Nanobody variants against the ribonuclease P protein

The target is the ribonuclease P protein component from Pseudanabaena sp.

Target sequence: MLPNQNRLRRREDFAKVYAKGDRYRGTYLSLKILFDSNTTYTRIGIVVSKKVSKLAVTRNRFKRQLRAIFRQLLSQLKDGLQIVVTVTTVASKPNYQELGDDLKNILAKAKVLHGN

Starting nanobody, numbered sequentially along the chain: DVQLVESGGGLVQPGGSLRLSCAASGFDFDDDVMGWFRQAPGKEREFIGAIAWLFGETYYAVSVKGRFTISRDNSKNTLYLQMNSLRPEDTAVYYCAAEDPSKDSRNPYDYWGQGTLVTVSS

Computed backbone of the complex, before any changes:
Amino acid sequence: MLPNQNRLRRREDFAKVYAKGDRYRGTYLSLKILFDSNTTYTRIGIVVSKKVSKLAVTRNRFKRQLRAIFRQLLSQLKDGLQIVVTVTTVASKPNYQELGDDLKNILAKAKVLHGN
Amino acid sequence: DVQLVESGGGLVQPGGSLRLSCAASGFDFDDDVMGWFRQAPGKEREFIGAIAWLFGETYYAVSVKGRFTISRDNSKNTLYLQMNSLRPEDTAVYYCAAEDPSKDSRNPYDYWGQGTLVTVSS
């Protein structure tokens, strides 16, 4: 779903974004965002811990849903963003629409969309 | 009430080792980022490294990579900095820091200790 060039893959790159990235929190999601002036590629990494669900099928469903949402938003995102998205621990699991709305609201307040 | 208290600073000779501890209280840091910073006299505070507990990854500044190791003991709610091959330029006050994940922040480190002095001198 998400193109390979737009995936954050290396463990060191995740750790850098965690250590230095700006934090933005929503209802279901938390984002760490770090701008890298040395690339035009915006890269996204998605983290779903076992604390959210012990079931791998559930964690993988969250990852697929978030990749699909980011694919739809990719052209609206500014260049060079390194983003780690974490699903937060909540009592009720969000559906696809709830994840999408939460993500869009976070990205808007972080001012990382074109026209922001 | 969140408190971070550093300990283990002192005088050490060049080439020596020292282990710093940061005791945390008043907050559960299971999913948070914790890190170490240092400040030499007359200089700005310098990032040393951090640990993101969510998946156990560490990240280090180039100046200390390979010499310093960050670890965490969740049962003791304690962050450690193992410093090896110490140099005079490592002389500084060392601070531990932690994020508050409930807040938006342009700087992820919201809580800070008072610091512990490390002096590397022959």

Every structure and binding outcome here is a computed prediction, and none has been measured.

1. Q: Suppose the starting nanobody, our baseline, receives Lys103→Arg + Ser105→Gly in CDR3. Would that be an upgrade for binding? A: No, it is a predicted downgrade. The backbone of Lys103 hydrogen-bonds to target Arg23, which Arg103 only grazes. Gly105 keeps serine's backbone bond to that same arginine. The lost bond may matter, but this design alone cannot separate the two mutations.

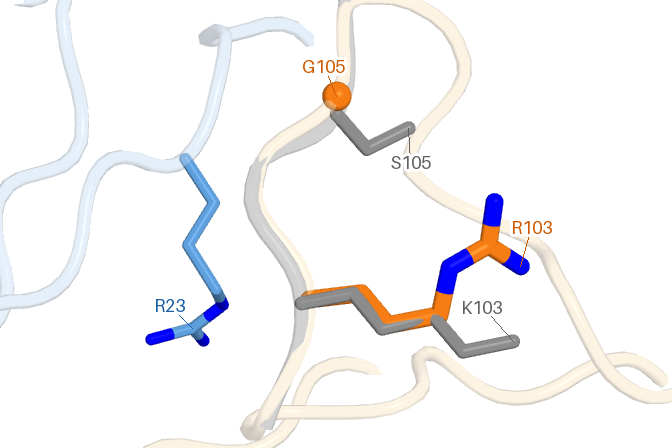
Lys103→Arg + Ser105→Gly beside target Arg23, with old side chains gray, new ones orange and target residues blue. Here and below, any dashes link polar atoms that lie close in one sampled model; the text counts only contacts that most of the models share.

2. Q: Where does Ser102→Gln + Asp104→Gln, in CDR3, stand relative to the baseline? A: Far behind it in predicted binding. In the baseline, Ser102 merely brushes target Arg25, while Asp104 rests against target Tyr24, hydrogen-bonds to the Arg25 backbone and forms a salt bridge with Lys109. The variant cannot be placed reliably on the target, so disruption of the aspartate's contacts is only a plausible explanation.

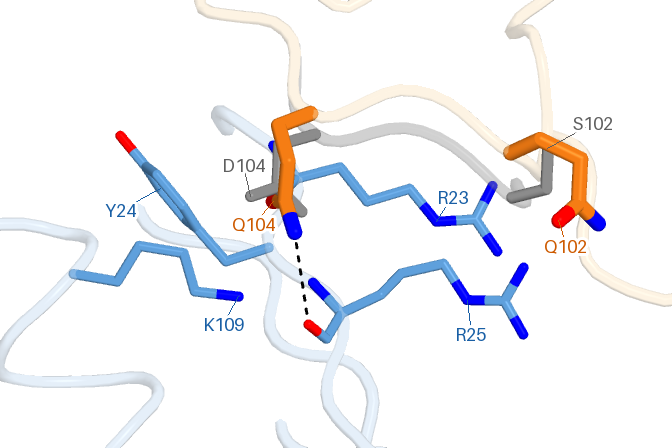
Ser102→Gln + Asp104→Gln with target Arg23, Tyr24, Arg25 and Lys109.

3. Q: Does Ser105→Gly alone weaken binding? A: No, predicted binding looks unaffected, and the baseline stays. The bond to target Arg23 runs from backbone to backbone, so it needs no side chain. This suggests that Lys103→Arg, alone or in combination, is the liability in design 1.

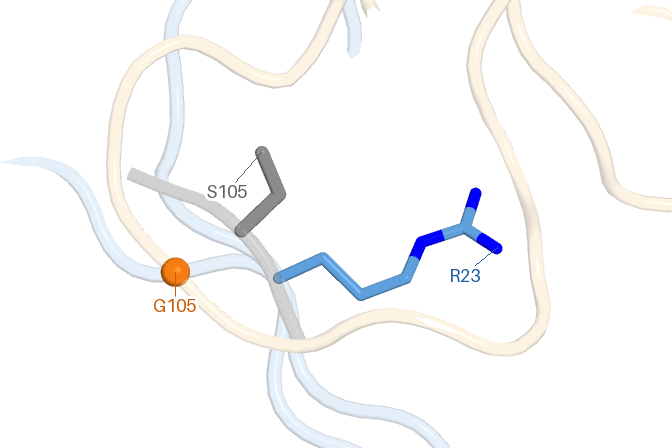
Ser105→Gly beside target Arg23.

4. Q: With Asp31→Lys + Tyr109→Met, in CDR1 and CDR3, in which direction does binding move? A: Downward, as modelled. Asp31 forms a salt bridge with target Lys51, whereas the like-charged Lys31 finds no steady partner. Met109 gives up tyrosine's hydrogen bond to the backbone of target Ala19, and the pose shifts. Either loss could contribute.

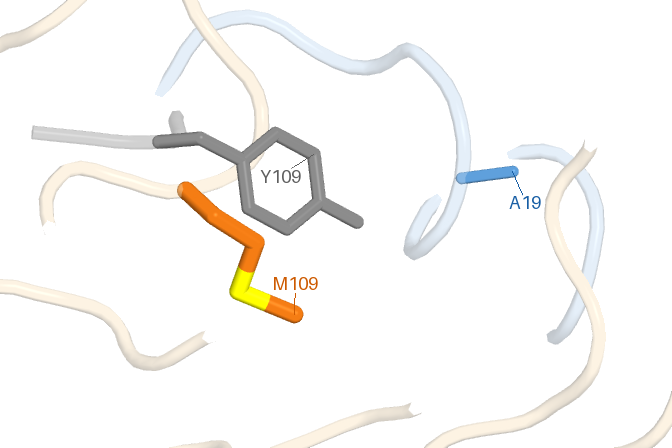
Tyr109→Met beside target Ala19.

5. Q: How does Pro108→Asn in CDR3 affect recognition of the target? A: Recognition is predicted to suffer. The proline's backbone hydrogen-bonds to target Arg23, but asparagine makes no lasting contact. Binder Asp100 and Lys103 also lose their backbone bonds to Arg23, so the rigid proline may help hold the loop in shape.

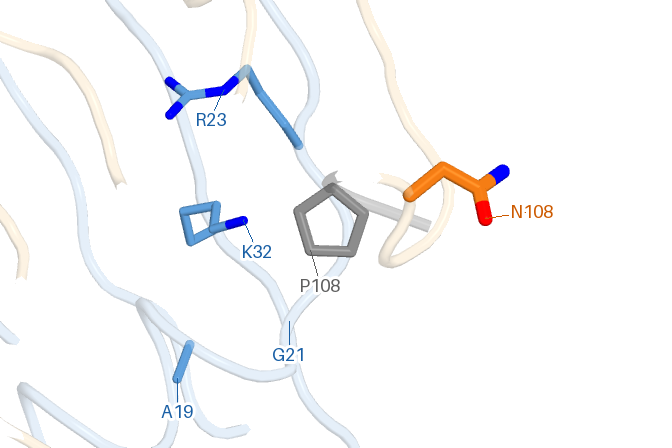
Pro108→Asn with target Ala19, Gly21, Arg23 and Lys32.

6. Q: Suppose someone swaps in Asp30→Gln + Arg106→His, in CDR1 and CDR3. Is that an upgrade? A: No, the prediction is more of a wash, and neither is kept. Gln30 still touches target Lys51 but cannot form aspartate's salt bridge. Binder Asp28 picks up that pairing, which may compensate. His106 lies against target Asp22, as arginine does, and adds a hydrogen bond to it.

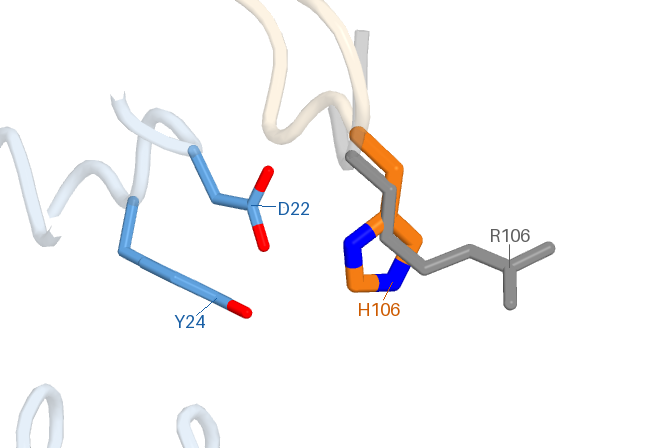
Arg106→His with target Asp22 and Tyr24.

7. Q: Where does Asp30→Tyr stand against the baseline? A: Behind it in computed binding. Tyrosine leans on target Lys51 in place of the salt bridge, and the pose shifts, parting binder Leu54 from target Val47 and binder Phe55 from target Phe14. Since design 6 tolerates neutral glutamine here, the bulky ring seems a likelier cause than the missing charge.

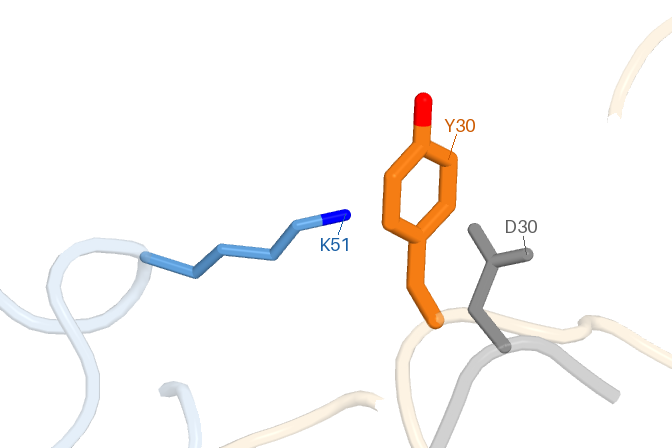
Asp30→Tyr beside target Lys51.

8. Q: Which way, if any, does Asp104→Glu in CDR3 move binding? A: Downward: predicted binding deteriorates. Glutamate retains the contacts with target Tyr24, Arg25 and Lys109, yet the nanobody shifts. Its Ala50, Ala52 and Leu54 leave target Ala19, Tyr18 and Val47, respectively. Accommodating the longer side chain may come at the expense of the fit elsewhere.

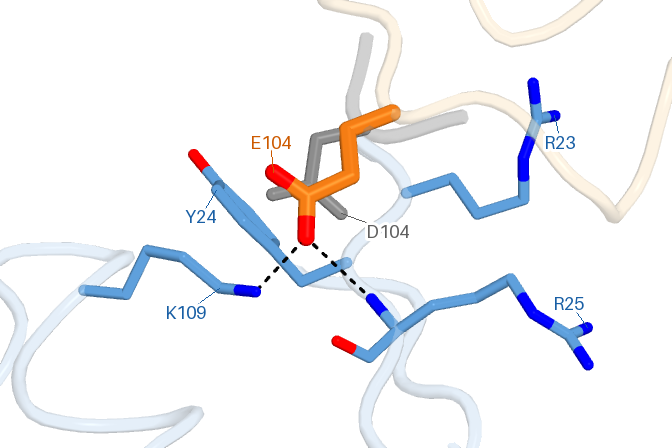
Asp104→Glu with target Arg23, Tyr24, Arg25 and Lys109.

9. Q: What does Leu54→Glu + Ser105→Gly, in CDR2 and CDR3, do to recognition? A: Modelled recognition improves, and this becomes the baseline. Glu54 keeps leucine's contact with target Val47 and adds a hydrogen bond to the neighbouring Val48 backbone, which a leucine side chain cannot make. Gly105 preserves the bond to target Arg23. The pose shifts, and the backbone of binder Thr58 now bonds to target Arg11. Because Ser105→Gly alone is neutral, Glu54 probably drives the gain.

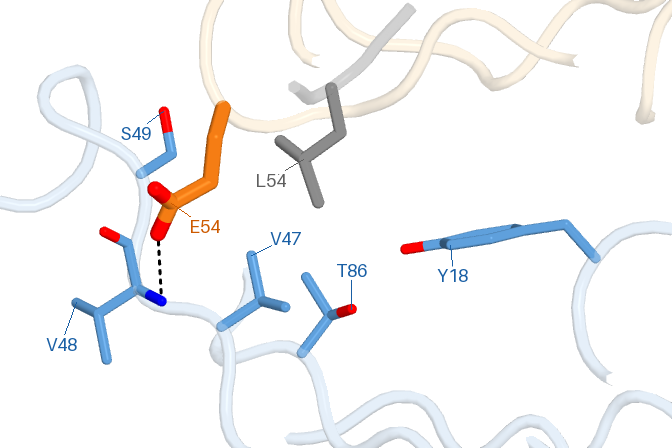
Leu54→Glu with target Tyr18, Val47, Val48, Ser49 and Thr86.

10. Q: Would swapping in Tyr59→Phe in CDR2 be an upgrade? A: No, it is a predicted wash, so tyrosine stays. Both rings sit against target Arg11, Phe14, Ala15 and Tyr18. This helical surface appears to use the aromatic ring and have little need for the hydroxyl.

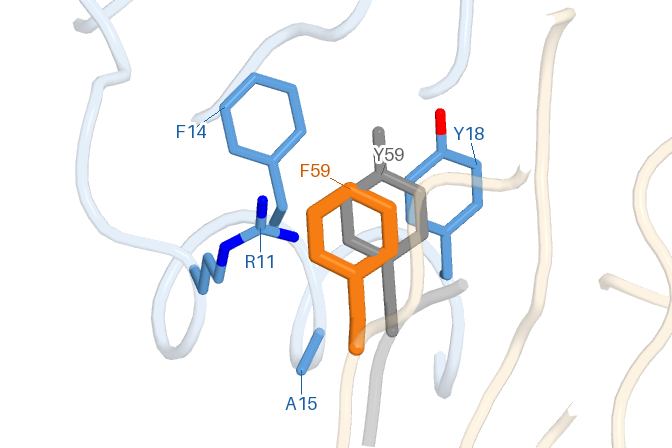
Tyr59→Phe with target Arg11, Phe14, Ala15 and Tyr18.

11. Q: Where does Thr58→Gln in CDR2 place relative to the baseline? A: Slightly ahead in predicted binding, and it is carried forward. Either residue bonds to target Arg11 through its own backbone. Elsewhere, binder Asp31 gains a hydrogen bond to target Thr89, and binder Trp53 meets target Ser49. No contact of the glutamine side chain explains the small gain.

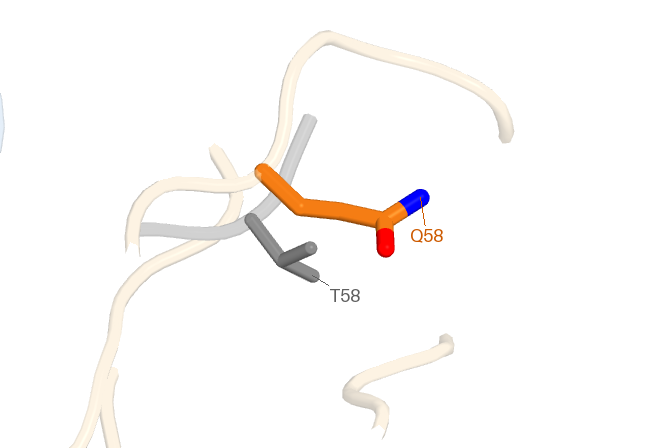
Thr58→Gln, with no target residue close enough to draw.

12. Q: Does Trp53→Pro in CDR2 weaken binding? A: Yes, it is predicted to. Tryptophan spreads over target Val47, Val48 and Ser49, whereas proline touches target Tyr18 in a shifted pose. Both the loss of a broad ring and proline's constraint on the backbone could be responsible.

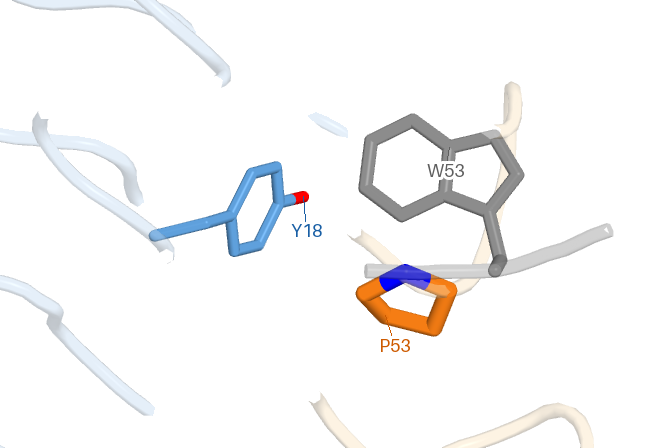
Trp53→Pro beside target Tyr18, with the old binder laid onto the new pose.

13. Q: In which direction does Glu57→Leu + Lys103→Arg, in CDR2 and CDR3, take binding? A: Slightly upward in the prediction, and both mutations join the baseline. As the pose shifts, position 57 trades a salt bridge with target Arg11 for contact along Arg11, Phe14, Ala15 and Tyr18. Leucine plausibly suits this largely nonpolar helix face. Position 103 only skims target Arg23 before and after, so Leu57 is the likelier contributor, although no design isolates it.

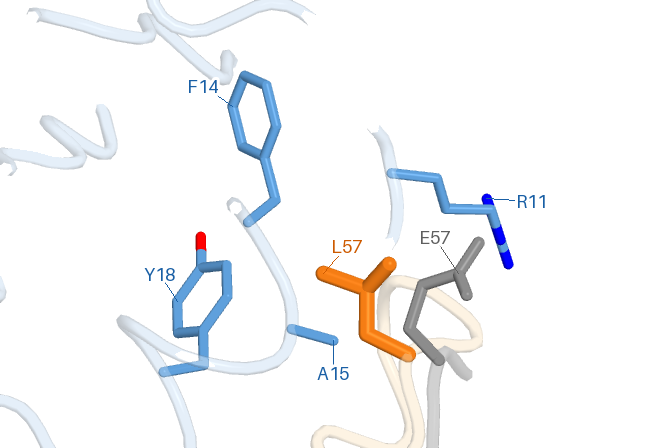
Glu57→Leu with target Arg11, Phe14, Ala15 and Tyr18, the old binder laid onto the new pose.

14. Q: How does recognition respond to Glu99→Tyr + Gly105→Gln in CDR3? A: It is expected to suffer greatly. Glu99 forms salt bridges with target Arg23 and Lys32. Tyrosine touches both and hydrogen-bonds to the backbones of target Tyr18 and Gly21, but offers no negative charge. Gln105 keeps the backbone bond to target Arg23. Lost charge pairing is the likely cost, though added bulk at 105 may share the blame.

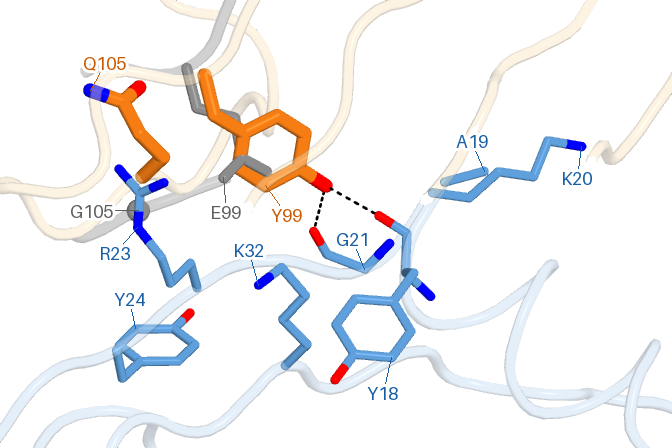
Glu99→Tyr + Gly105→Gln with target residues including Tyr18, Gly21, Arg23 and Lys32.

15. Q: Suppose Leu57→Gln + Asp104→Tyr goes into CDR2 and CDR3. Is that an upgrade? A: No, it is a large predicted downgrade. Gln57 stays against target Arg11 and Ala15 but loses the rings of Phe14 and Tyr18. Tyr104 rests on target Arg23, abandoning aspartate's contacts with Tyr24, Arg25 and Lys109. Both sites change together, so neither can take sole blame.

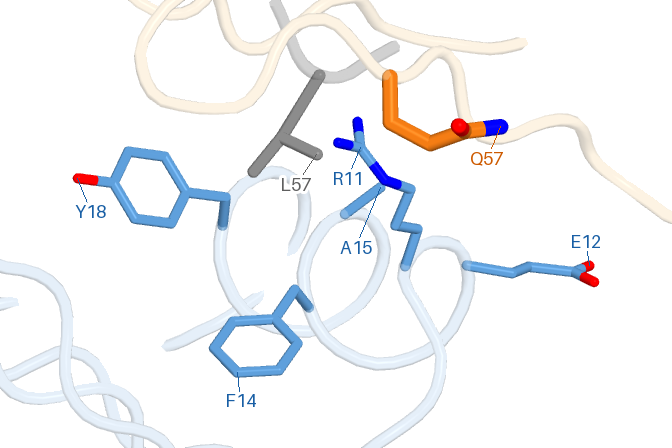
Leu57→Gln with target Arg11, Glu12, Phe14, Ala15 and Tyr18.

16. Q: Where does Asp104→Ser + Gly105→Ser in CDR3 stand relative to the baseline? A: Level with it in predicted binding, so the baseline stays. Ser104 loses the contact with target Tyr24 and the salt bridge to Lys109, but still hydrogen-bonds to the Arg25 backbone. Ser105 keeps the backbone bond to target Arg23. A short polar residue may be enough at 104, perhaps helped by a new salt bridge from binder Arg106 to target Asp22.

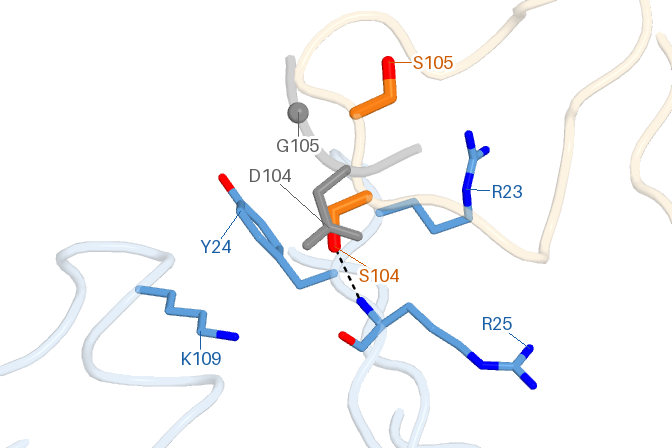
Asp104→Ser + Gly105→Ser with target Arg23, Tyr24, Arg25 and Lys109.

The best overall is design 13, which carries Leu54→Glu + Glu57→Leu + Thr58→Gln + Lys103→Arg + Ser105→Gly. It is predicted to bind far better than the start, with moderate confidence in its modelled interface.

Final sequence: DVQLVESGGGLVQPGGSLRLSCAASGFDFDDDVMGWFRQAPGKEREFIGAIAWEFGLQYYAVSVKGRFTISRDNSKNTLYLQMNSLRPEDTAVYYCAAEDPSRDGRNPYDYWGQGTLVTVSS

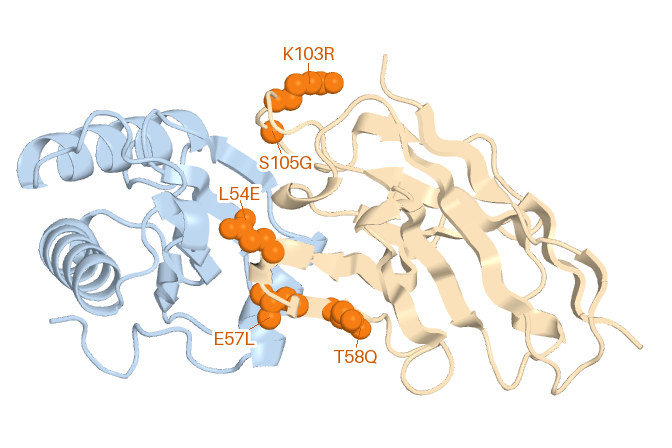
The whole final complex, with the target pale blue, the binder pale orange and side chains that differ from the start as orange spheres.

What does this target want from a binder? Along its helix from Arg11 to Lys20, the predictions favor nonpolar and aromatic side chains: leucine at binder position 57 and tyrosine or phenylalanine at 59, alongside Phe47, Ala50, Ala52 and Phe55. Near target Val47 to Ser49, they favor glutamate at binder position 54, which can accept a hydrogen bond and ends up bonded to target Ser49.

The target's basic residues are met by acids, with binder Glu99 pairing with target Arg23 and Lys32, and binder Asp31 with target Lys51. CDR3 also bonds to the target's strand backbone at Arg23 and Arg25. There the predictions favor a short polar residue at 104, aspartate or serine, with glycine or serine at 105 and proline at 108.

They disfavor longer side chains at binder position 104, tyrosine at 30 and proline in place of Trp53. On the weaker evidence of paired mutations, they also argue against giving up Glu99, Asp31 or Tyr109, and they show no benefit from Arg103 itself.